Interviewer: The target is a Nudix hydrolase domain-containing protein from Candidatus Doudnabacteria.

Target sequence: MPDEHSKWKREISAGGVVFKIGDGSAAAKASADRGIFILLIMPMGRNYVPPEGYWTFPKGKIDDGEEKSVAALREVKEETGVTAKILEDLSYVKFFRNYDQTLKFVHYFLMEYISGELVDHDREVAEVKWIKLEEVESMLKWPHDKQIFEKAKKVLKSS

Starting antibody Fv, with heavy (HC) and light (LC) chains each numbered sequentially: VH: QVQLVQSGAEVKKPGASVKVSCKASGYTFTNNFIHWVRQAPGQGLEWMGWILLNKGITNFAQIFQGRVTLTRDTSISTAYMDLNRLKSDDTAVYYCARDGEGENIILLFGMAVWGAGTTVTVSS VL: DIQMTQSPSSLSASVGDRVTITCQASQDVYNYLNWYQQQPGKAPKLLIYDAYTLHTGVPSRFSGSGSGTDFTFTISSLQPEDIGTYYCQQDWMDATFGGGTKLEIK

Structure prediction before any mutation:
């Protein structure tokens, strides 16, 4: 039996804070608020995750020899069906995940939606949704997700 | 307010052991890392290791492997560093420092909270 | 083990000067680099984490830049209270510190 109680591991992942502009039409004066929507996923439940689930950003492990930006785009596509382009490097969040003793580094990029349908997400994801920017904070359970969202909001507001 | 209070100065002979304590207040003790960092007179900072307080999991710098033991007593919010087989070049100020905030997810921003240090003098 | 080479080992500057300190890692540490200040007789103080993010309460005259193996720390306009020794620390594997840069005011 592996001695997992006395050991910890290091994981390096990349992911994206993916946005799109609602209908995007400036001609729609009655709806001139071109709301920003953020792509969130609900991972498939496991024994050691909350049974009610939680919302987070799409991300996954960087493959050997893979650039972090390439991994981020690949994981977004795999987990959500979305093809996006990177606009900004949001740097990383570093955290320790107590339930499996993992020191985690997740490098995030701000991304703009290009194409893709959410029905094409993979099976390790239970649900994928576009969420209005102002509603995202209340949906994020984990402090590292809130941390990276704050970075993303600052970049979005400055643009 | 988060604070780390360290035990007082120690004078030891070569070959002895020392145990330095680091008592935490102002936060939930078990959900972070305590690092131990030392500084010899006139020298730079030297990382010794960390302990994850809730599980007691440790990680050490290679040069201290086998000489340093990191422990904690969660009932009194205290971390400990034991260094054995002391040599004169172990004379230093020993700091504890906290990294991490959270519960199931512990965010890490670097060593943001430091104790004031404990002077350990090793002399014959 | 990742070695951190910090330069210069000491420098002397006047109030108002721009001060630059460099740090080089023996291997890629991405952005996982922190900067600390230690004033005489005091414990170290975290200034910057993630190469360029200011810790809460740190004045804006302090800044950091770089990624990978080469990092720079800058004080845009030196103040008398900035005296002390500055350390870089990689946060990728374990926690290796640089050798330090002692900053003196002329």
């Amino acid at each position: 039996m592996p001695d997992e109680h006395s050991k910890w591991k290091r994981e390096i992942s990349a992911g994206g804070v993916v946005f799109k502009i609602g209908d995007g039409s400036a001609a729609a004066k009655a709806s001139a608020d071109r709301g920003i929507f953020i792509l969130l996923i609900m991972p498939m439940g496991r024994n050691y995750v909350p049974p009610e689930g939680y919302w987070t950003f799409p991300k996954g492990k960087i493959d050997d020899g893979e650039e972090k930006s390439v991994a981020a785009l690949r994981e977004v596509k795999e987990e959500t069906g979305v093809t996006a382009k990177i606009l900004e490097d949001l740097s990383y969040v570093k955290f320790f995940r107590n339930y499996d003793q993992t020191l985690k580094f997740v490098h995030y990029f701000l991304m703009e939606y290009i194409s893709g349908e959410l029905v094409d997400h993979d099976r390790e994801v239970a649900e994928v949704k576009w969420i209005k920017l102002e509603e995202v904070e209340s949906m994020l359970k984990w402090p590292h997700d809130k941390q990276i969202f704050e970075k993303a909001k600052k970049v979005l507001k400055s643009s | 307010q988060v604070q780390l209070v360290q035990s007082g100065a120690e004078v030891k002979k070569p070959g002895a052991s020392v145990k330095v304590s680091c008592k935490a207040s102002g936060y939930t003790f078990t959900n972070n890392f305590i690092h131990w960092v030392r500084q010899a007179p006139g020298q730079g900072l030297e990382w010794m290791g960390w302990i994850l307080l809730n599980k007691g999991i440790t990680n050490f710098a290679q040069i201290f492997q086998g000489r340093v033991t990191l422990t904690r007593d969660t009932s009194i919010s205290t971390a400990y560093m034991d260094l054995n087989r002391l040599k004169s070049d172990d004379t230093a100020v020993y700091y504890c420092a906290r990294d991490g905030e959270g519960e199931n997810i512990i965010l890490l921003f670097g060593m943001a909270v430091w104790g004031a240090g404990t002077t350990v003098t090793v002399s014959s | 083990d990742i070695q951190m080479t910090q330069s210069p080992s000491s420098l002397s500057a006047s109030v108002g000067d721009r001060v630059t300190i460099t740090c080089q890692a023996s291997q890629d540490v991405y952005n996982y680099l922190n900067w600390y200040q230690q004033q005489p007789g005091k414990a170290p103080k975290l200034l910057i984490y993630d190469a360029y993010t200011l810790h809460t309460g740190v004045p804006s005259r302090f800044s950091g830049s770089g990624s990978g193996t080469d990092f720079t720390f800058t004080i845009s306009s030196l103040q008398p209270e900035d005296i002390g020794t500055y350390y870089c620390q990689q946060d990728w594997m374990d926690a290796t510190f640089g050798g330090g840069t002692k900053l003196e005011i002329k």

Designer: All the structures and binding effects we discuss are computed, not measured.

Interviewer: What does LC D91Y/M93Y do?

Designer: It gives a large predicted loss. In CDR-L3, Asp91 forms a salt bridge with target Lys94, while Met93 only grazes target Arg10. Tyrosine cannot supply that negative charge, a plausible cause, though the variant has no reliable pose.

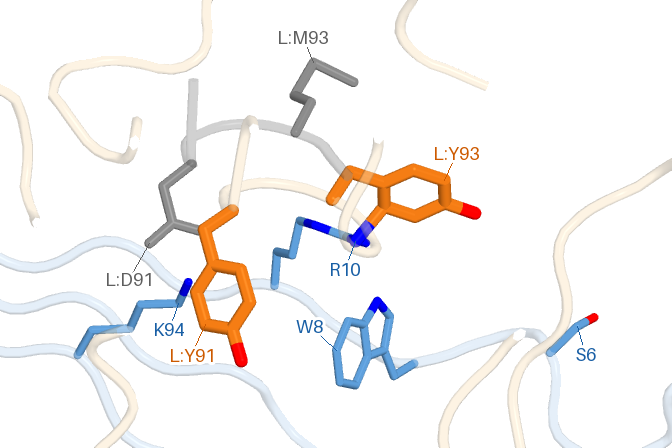
LC D91Y/M93Y near target Arg10 and Lys94, with old side chains gray, new ones orange and target residues blue. Throughout, dashed lines are the polar contacts of just the one model drawn; only those that persist from model to model count as bonds in the text.

Interviewer: And HC W50Y/L52P?

Designer: Computed binding goes down. These CDR-H2 residues rest against target Trp8 and Phe96, respectively. The new contacts are uncertain, but tyrosine offers a smaller ring and proline may distort the loop.

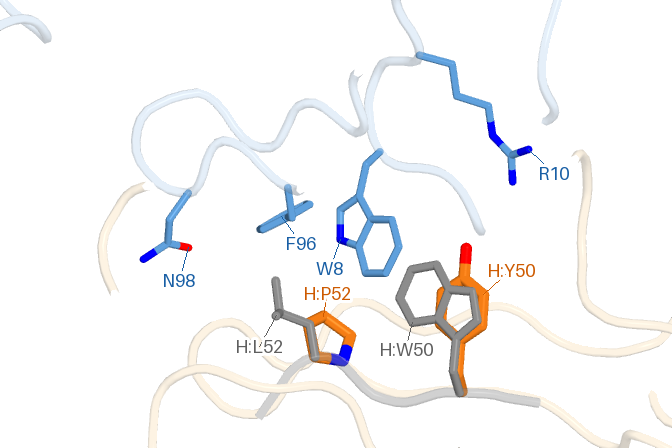
HC W50Y/L52P beside target Trp8 and Phe96.

Interviewer: What about HC I106P with LC Y32K/D50L?

Designer: Predicted affinity falls sharply, with no dependable pose. HC Ile106, in CDR-H3, hydrogen-bonds backbone to backbone with target Phe96, a pairing that proline could disrupt. LC Tyr32 and Asp50 both contact target Tyr92, so the blame may be shared.

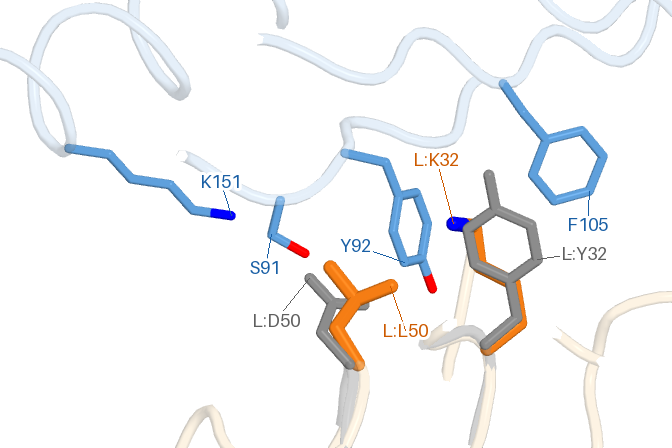
LC Y32K/D50L overlaid on the starting pose, near target Tyr92 and Phe105.

Interviewer: How does HC W50M/L108Y fare?

Designer: It is predicted to impair binding. HC Trp50 lies against target Trp8, and Leu108, in CDR-H3, against target Lys94 and Phe95. Methionine removes an aromatic face and tyrosine may crowd the target strand, although neither can be placed reliably.

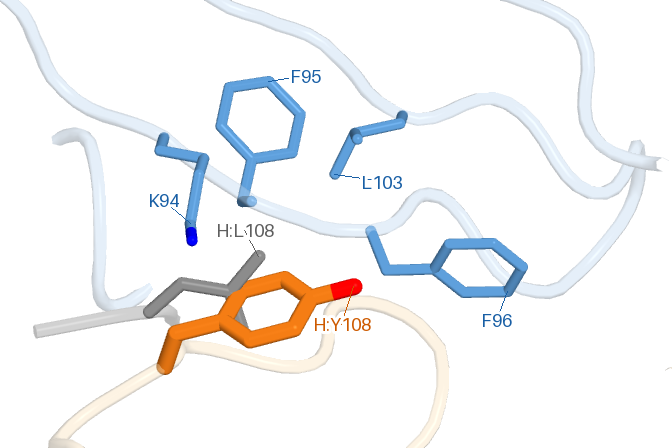
HC L108Y beside target Lys94, Phe95 and Phe96.

Interviewer: And HC I106Q/L108W?

Designer: Computed binding drops steeply, and the pose is unresolved. Both original residues pair with the target's Lys94–Phe96 strand through their backbones while packing against it. Glutamine may be too polar there, or tryptophan too large.

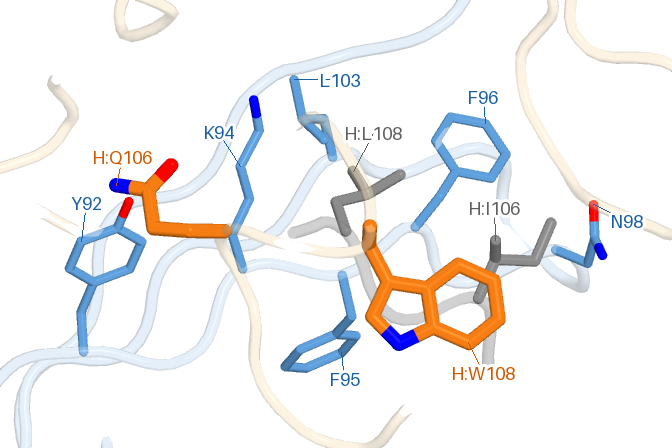
HC I106Q/L108W overlaid on the starting pose, along target Lys94, Phe95 and Phe96.

Interviewer: What happens with HC L107R and LC D50V?

Designer: They are predicted to be very damaging. HC Leu107 nestles against Pro143 and His144 on a target helix, where a long, charged arginine may fit poorly. Valine cannot reproduce LC Asp50's hydrogen bond to target Tyr92. No clear pose emerges to distinguish these explanations.

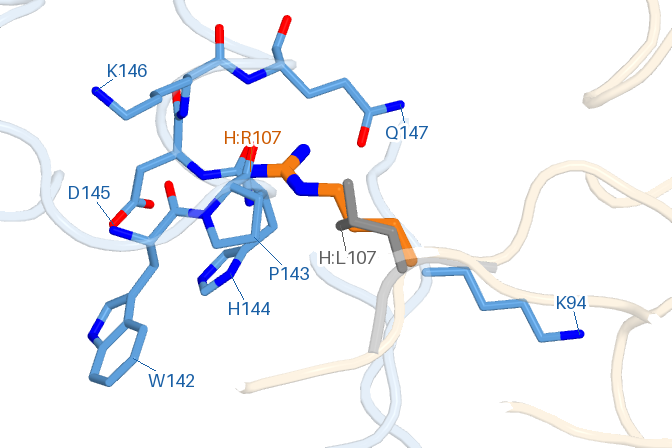
HC L107R overlaid on the starting pose, near target Pro143 and His144.

Interviewer: How about HC L107Q/L108G with LC M93F?

Designer: The predicted loss is large, and the binding geometry is unclear. Replacing both leucines probably strips hydrophobic packing from the target's helix and strand together. The effect of phenylalanine near target Arg10 cannot be separated out.

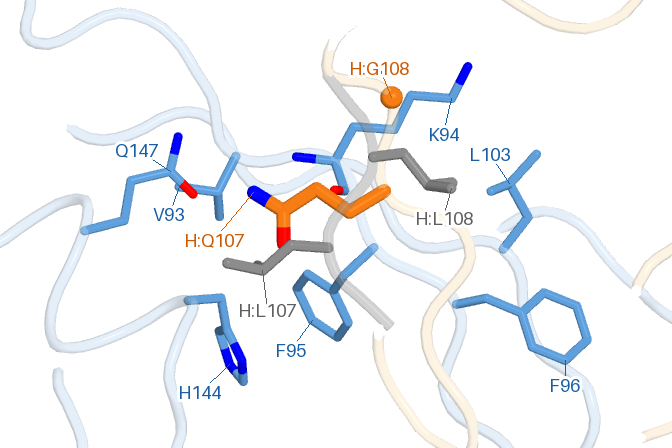
HC L107Q/L108G overlaid on the starting pose, near target Lys94, Phe95 and His144.

Interviewer: And HC L108D with LC Y32W?

Designer: Predicted affinity falls a long way. Aspartate puts charge where leucine packs, and nearby target Lys94 apparently does not compensate. In CDR-L1, tryptophan may not fit Tyr32's place against target Tyr92 and Phe105. Neither has dependable modelled contacts.

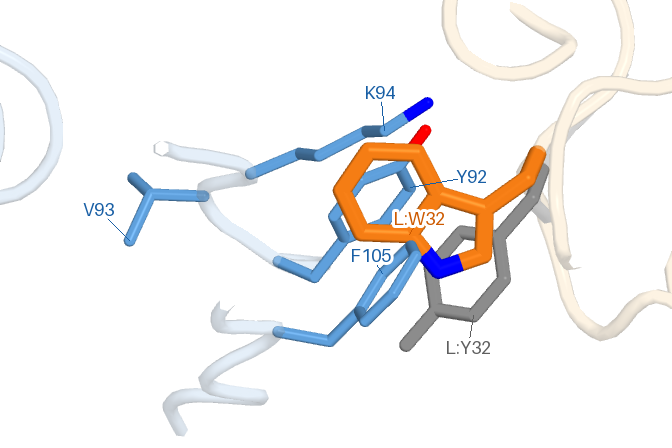
LC Y32W overlaid on the starting pose, beside target Tyr92 and Phe105.

Interviewer: What comes of HC I106Y/F109V with LC Y52V?

Designer: It is predicted to impair binding severely, leaving no trustworthy pose. HC Ile106 and Phe109 pack against target Phe96 and Gln147, respectively, and LC Tyr52 hydrogen-bonds to target Ser91. The new tyrosine may crowd its site, while the valines lack reach and hydrogen-bonding side chains.

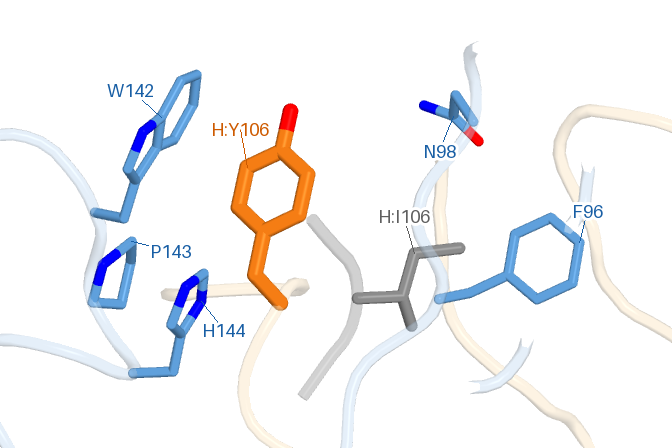
HC I106Y with target Phe96, Asn98 and His144.

Interviewer: And HC L108P with LC D91S?

Designer: Computed binding goes down heavily. Both original residues engage target Lys94. The new arrangement is uncertain, but proline cannot donate a backbone hydrogen bond and serine cannot form a salt bridge, so both attachments may suffer.

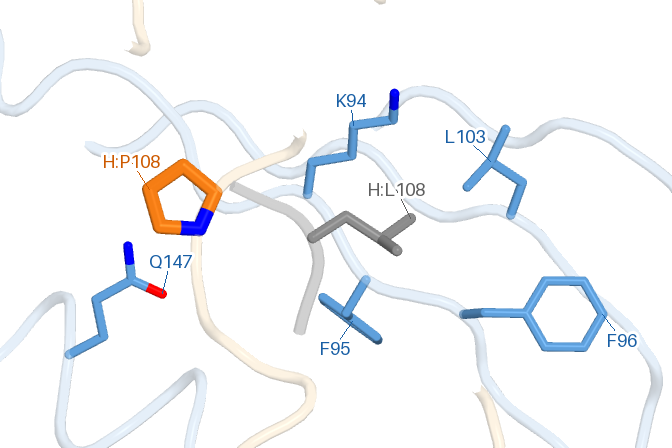
HC L108P overlaid on the starting pose, beside target Lys94 and Phe95.

Interviewer: What about HC N54D with LC D50L?

Designer: Predicted affinity rises, and this variant replaces the starting design as the current lead. HC residue 54 only brushes target Asn98 before and after. LC Leu50 gives up aspartate's contacts with target Tyr92 and scarcely reaches target Gln147.

Elsewhere, HC Thr58 gains a backbone hydrogen bond to target Trp8 and LC Trp92 settles against target Tyr92, while LC Asp91 loses its salt bridge. The substituted residues' own contacts do not explain the gain, so this rearrangement may be responsible.

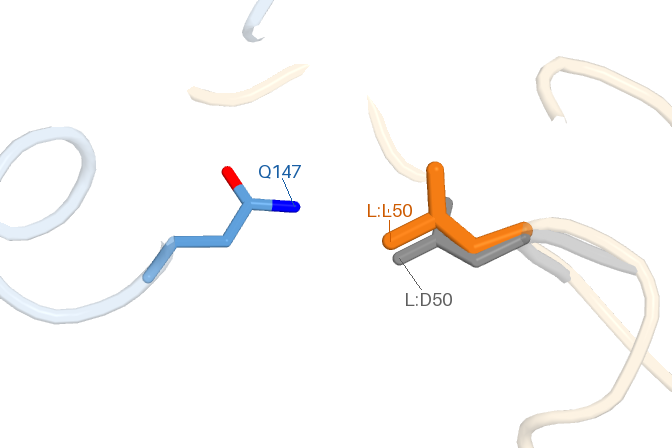
LC D50L near target Gln147, with the earlier binder overlaid on the new pose.

Interviewer: On that lead, what does HC I57F with LC Y32E/M93F do?

Designer: It brings a large predicted loss. HC Phe57 keeps target Gln101 but trades target Trp8 for Lys7, and HC Thr58's hydrogen bond disappears. LC Glu32 forms a salt bridge with target Lys94 but forfeits tyrosine's hydrogen bonds to that strand's backbone. LC Phe93 touches target Trp8 as well as Arg10. The lost contacts may outweigh the new ones, but no substitution is isolated.

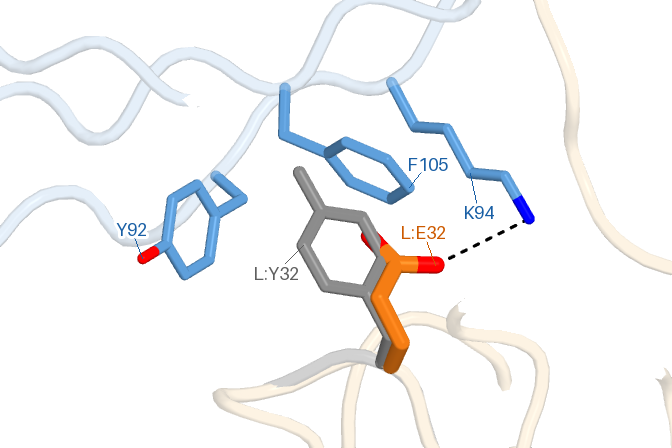
LC Y32E near target Tyr92, Lys94 and Phe105, with the earlier binder overlaid on the new pose.

Interviewer: And HC F33Y/L108Q?

Designer: That pair is predicted to be highly damaging, with no settled pose. Phe33, in CDR-H1, packs against target Phe96, and HC Leu108 against target Lys94. Both substitutions add polar groups where nonpolar packing seems preferred.

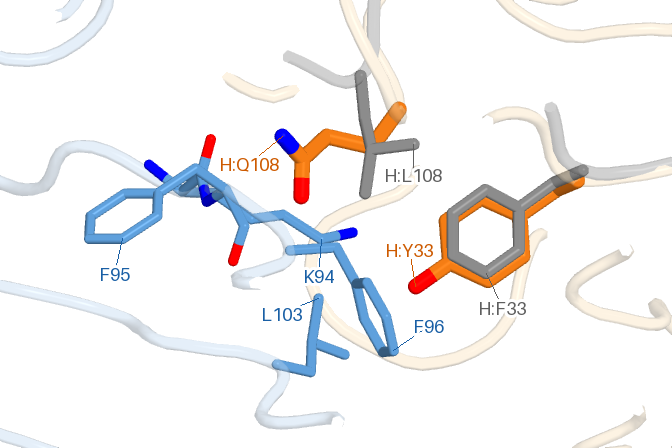
HC F33Y/L108Q overlaid on the lead's pose, near target Lys94 and Phe96.

Interviewer: How does HC F33N/I57P compare?

Designer: Computed binding falls far below the current lead's. Asparagine removes the ring that meets target Phe96, and proline may bend CDR-H2 where Ile57 meets target Trp8 and Gln101. Without a reliable pose, both remain inferences.

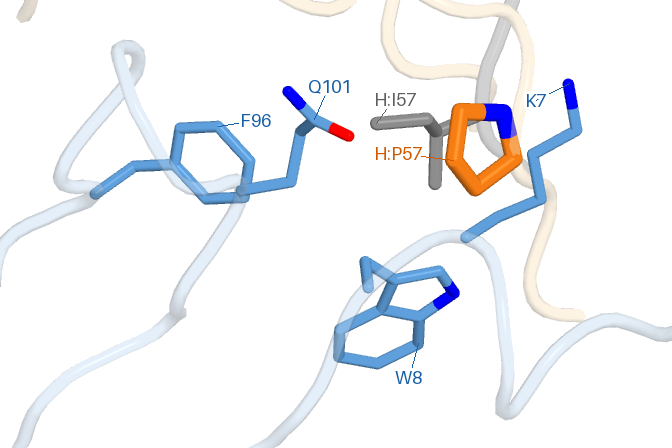
HC I57P overlaid on the lead's pose, near target Trp8 and Gln101.

Interviewer: And LC Y32E/L50D/W92Y?

Designer: Computed binding goes up, making this the current lead. LC Glu32 exchanges tyrosine's bonds to the target backbone for a salt bridge with target Lys94 and a hydrogen bond to target Tyr92. The new LC Tyr92 keeps tryptophan's packing against target Phe105, leaves target Tyr92 and adds a backbone hydrogen bond to target Arg10. The restored LC Asp50 makes no consistent contact.

LC Tyr30 also reaches target His107, LC Asn31 gains a backbone hydrogen bond to target Tyr92, and HC Asn104 meets target Val49. Since LC Y32E also appears in a losing variant, its value may depend on the accompanying substitutions.

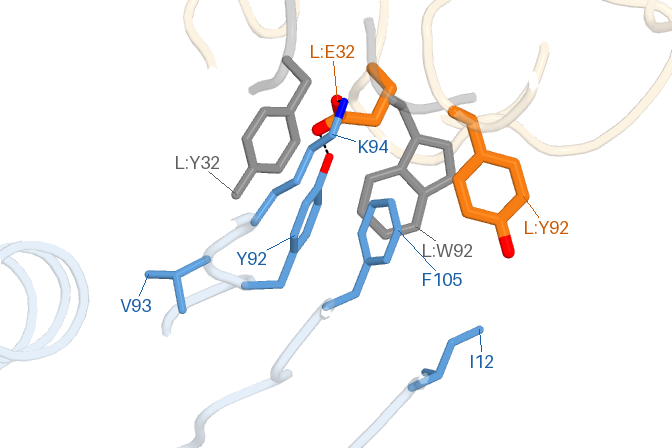
LC Y32E/W92Y among target Tyr92, Lys94 and Phe105.

Interviewer: What about HC K55S/I57F with LC N31K?

Designer: Predicted affinity falls, so the current lead stands. HC Ser55 loses lysine's contact with target Gln101, and HC Phe57 again loses target Trp8. LC Lys31 keeps the backbone hydrogen bond to target Tyr92 but not the packing, and HC Asn104 leaves target Val49. Thinner packing at several sites is a likely explanation.

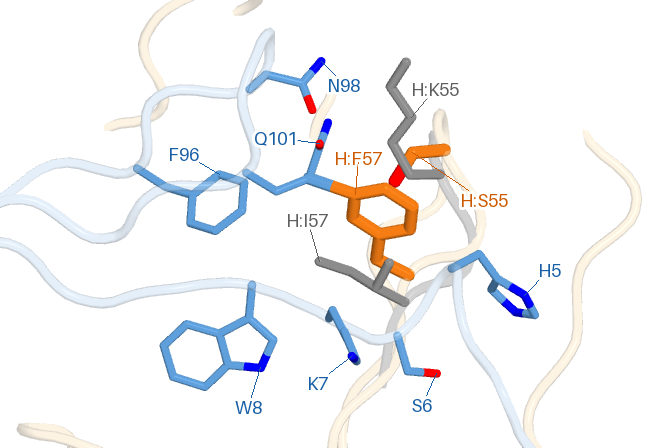
HC K55S/I57F near target Trp8 and Gln101.

Interviewer: Which design is best overall?

Designer: The one carrying HC N54D and LC Y32E/W92Y, with LC position 50 back to aspartate. It shows a large predicted gain over the start, with moderate confidence in the modelled interface.

Its sequence is: VH: QVQLVQSGAEVKKPGASVKVSCKASGYTFTNNFIHWVRQAPGQGLEWMGWILLDKGITNFAQIFQGRVTLTRDTSISTAYMDLNRLKSDDTAVYYCARDGEGENIILLFGMAVWGAGTTVTVSS VL: DIQMTQSPSSLSASVGDRVTITCQASQDVYNELNWYQQQPGKAPKLLIYDAYTLHTGVPSRFSGSGSGTDFTFTISSLQPEDIGTYYCQQDYMDATFGGGTKLEIK

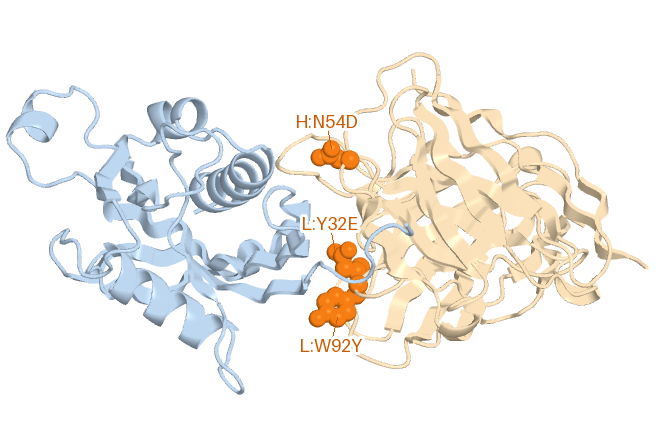
The final complex, with the target pale blue, the binder pale orange, and HC N54D and LC Y32E/W92Y as orange spheres.

Interviewer: What does this target want from a binder?

Designer: The predictions favor an aliphatic CDR-H3, from Ile105 to Leu108, that pairs with target Phe96's backbone and covers that strand and the helix at Pro143 and His144. They favor keeping HC Phe33 and Leu52 against target Phe96, HC Trp50 and Ile57 against target Trp8, and HC Lys55 against target Gln101.

Acidic side chains appear to suit specific sites. In the best design, LC Glu32 and Asp91 both form salt bridges with target Lys94, and HC Asp54 hydrogen-bonds to target Asn98. Aromatic rings at LC positions 30 and 92 cover target His107 and Phe105, respectively.

The predictions disfavor proline at the contact positions tried, polar or bulky replacements at HC 106 to 108, phenylalanine at HC 57 and removing the charge at LC 91. Every variant combines substitutions, so these preferences for individual positions remain inferences.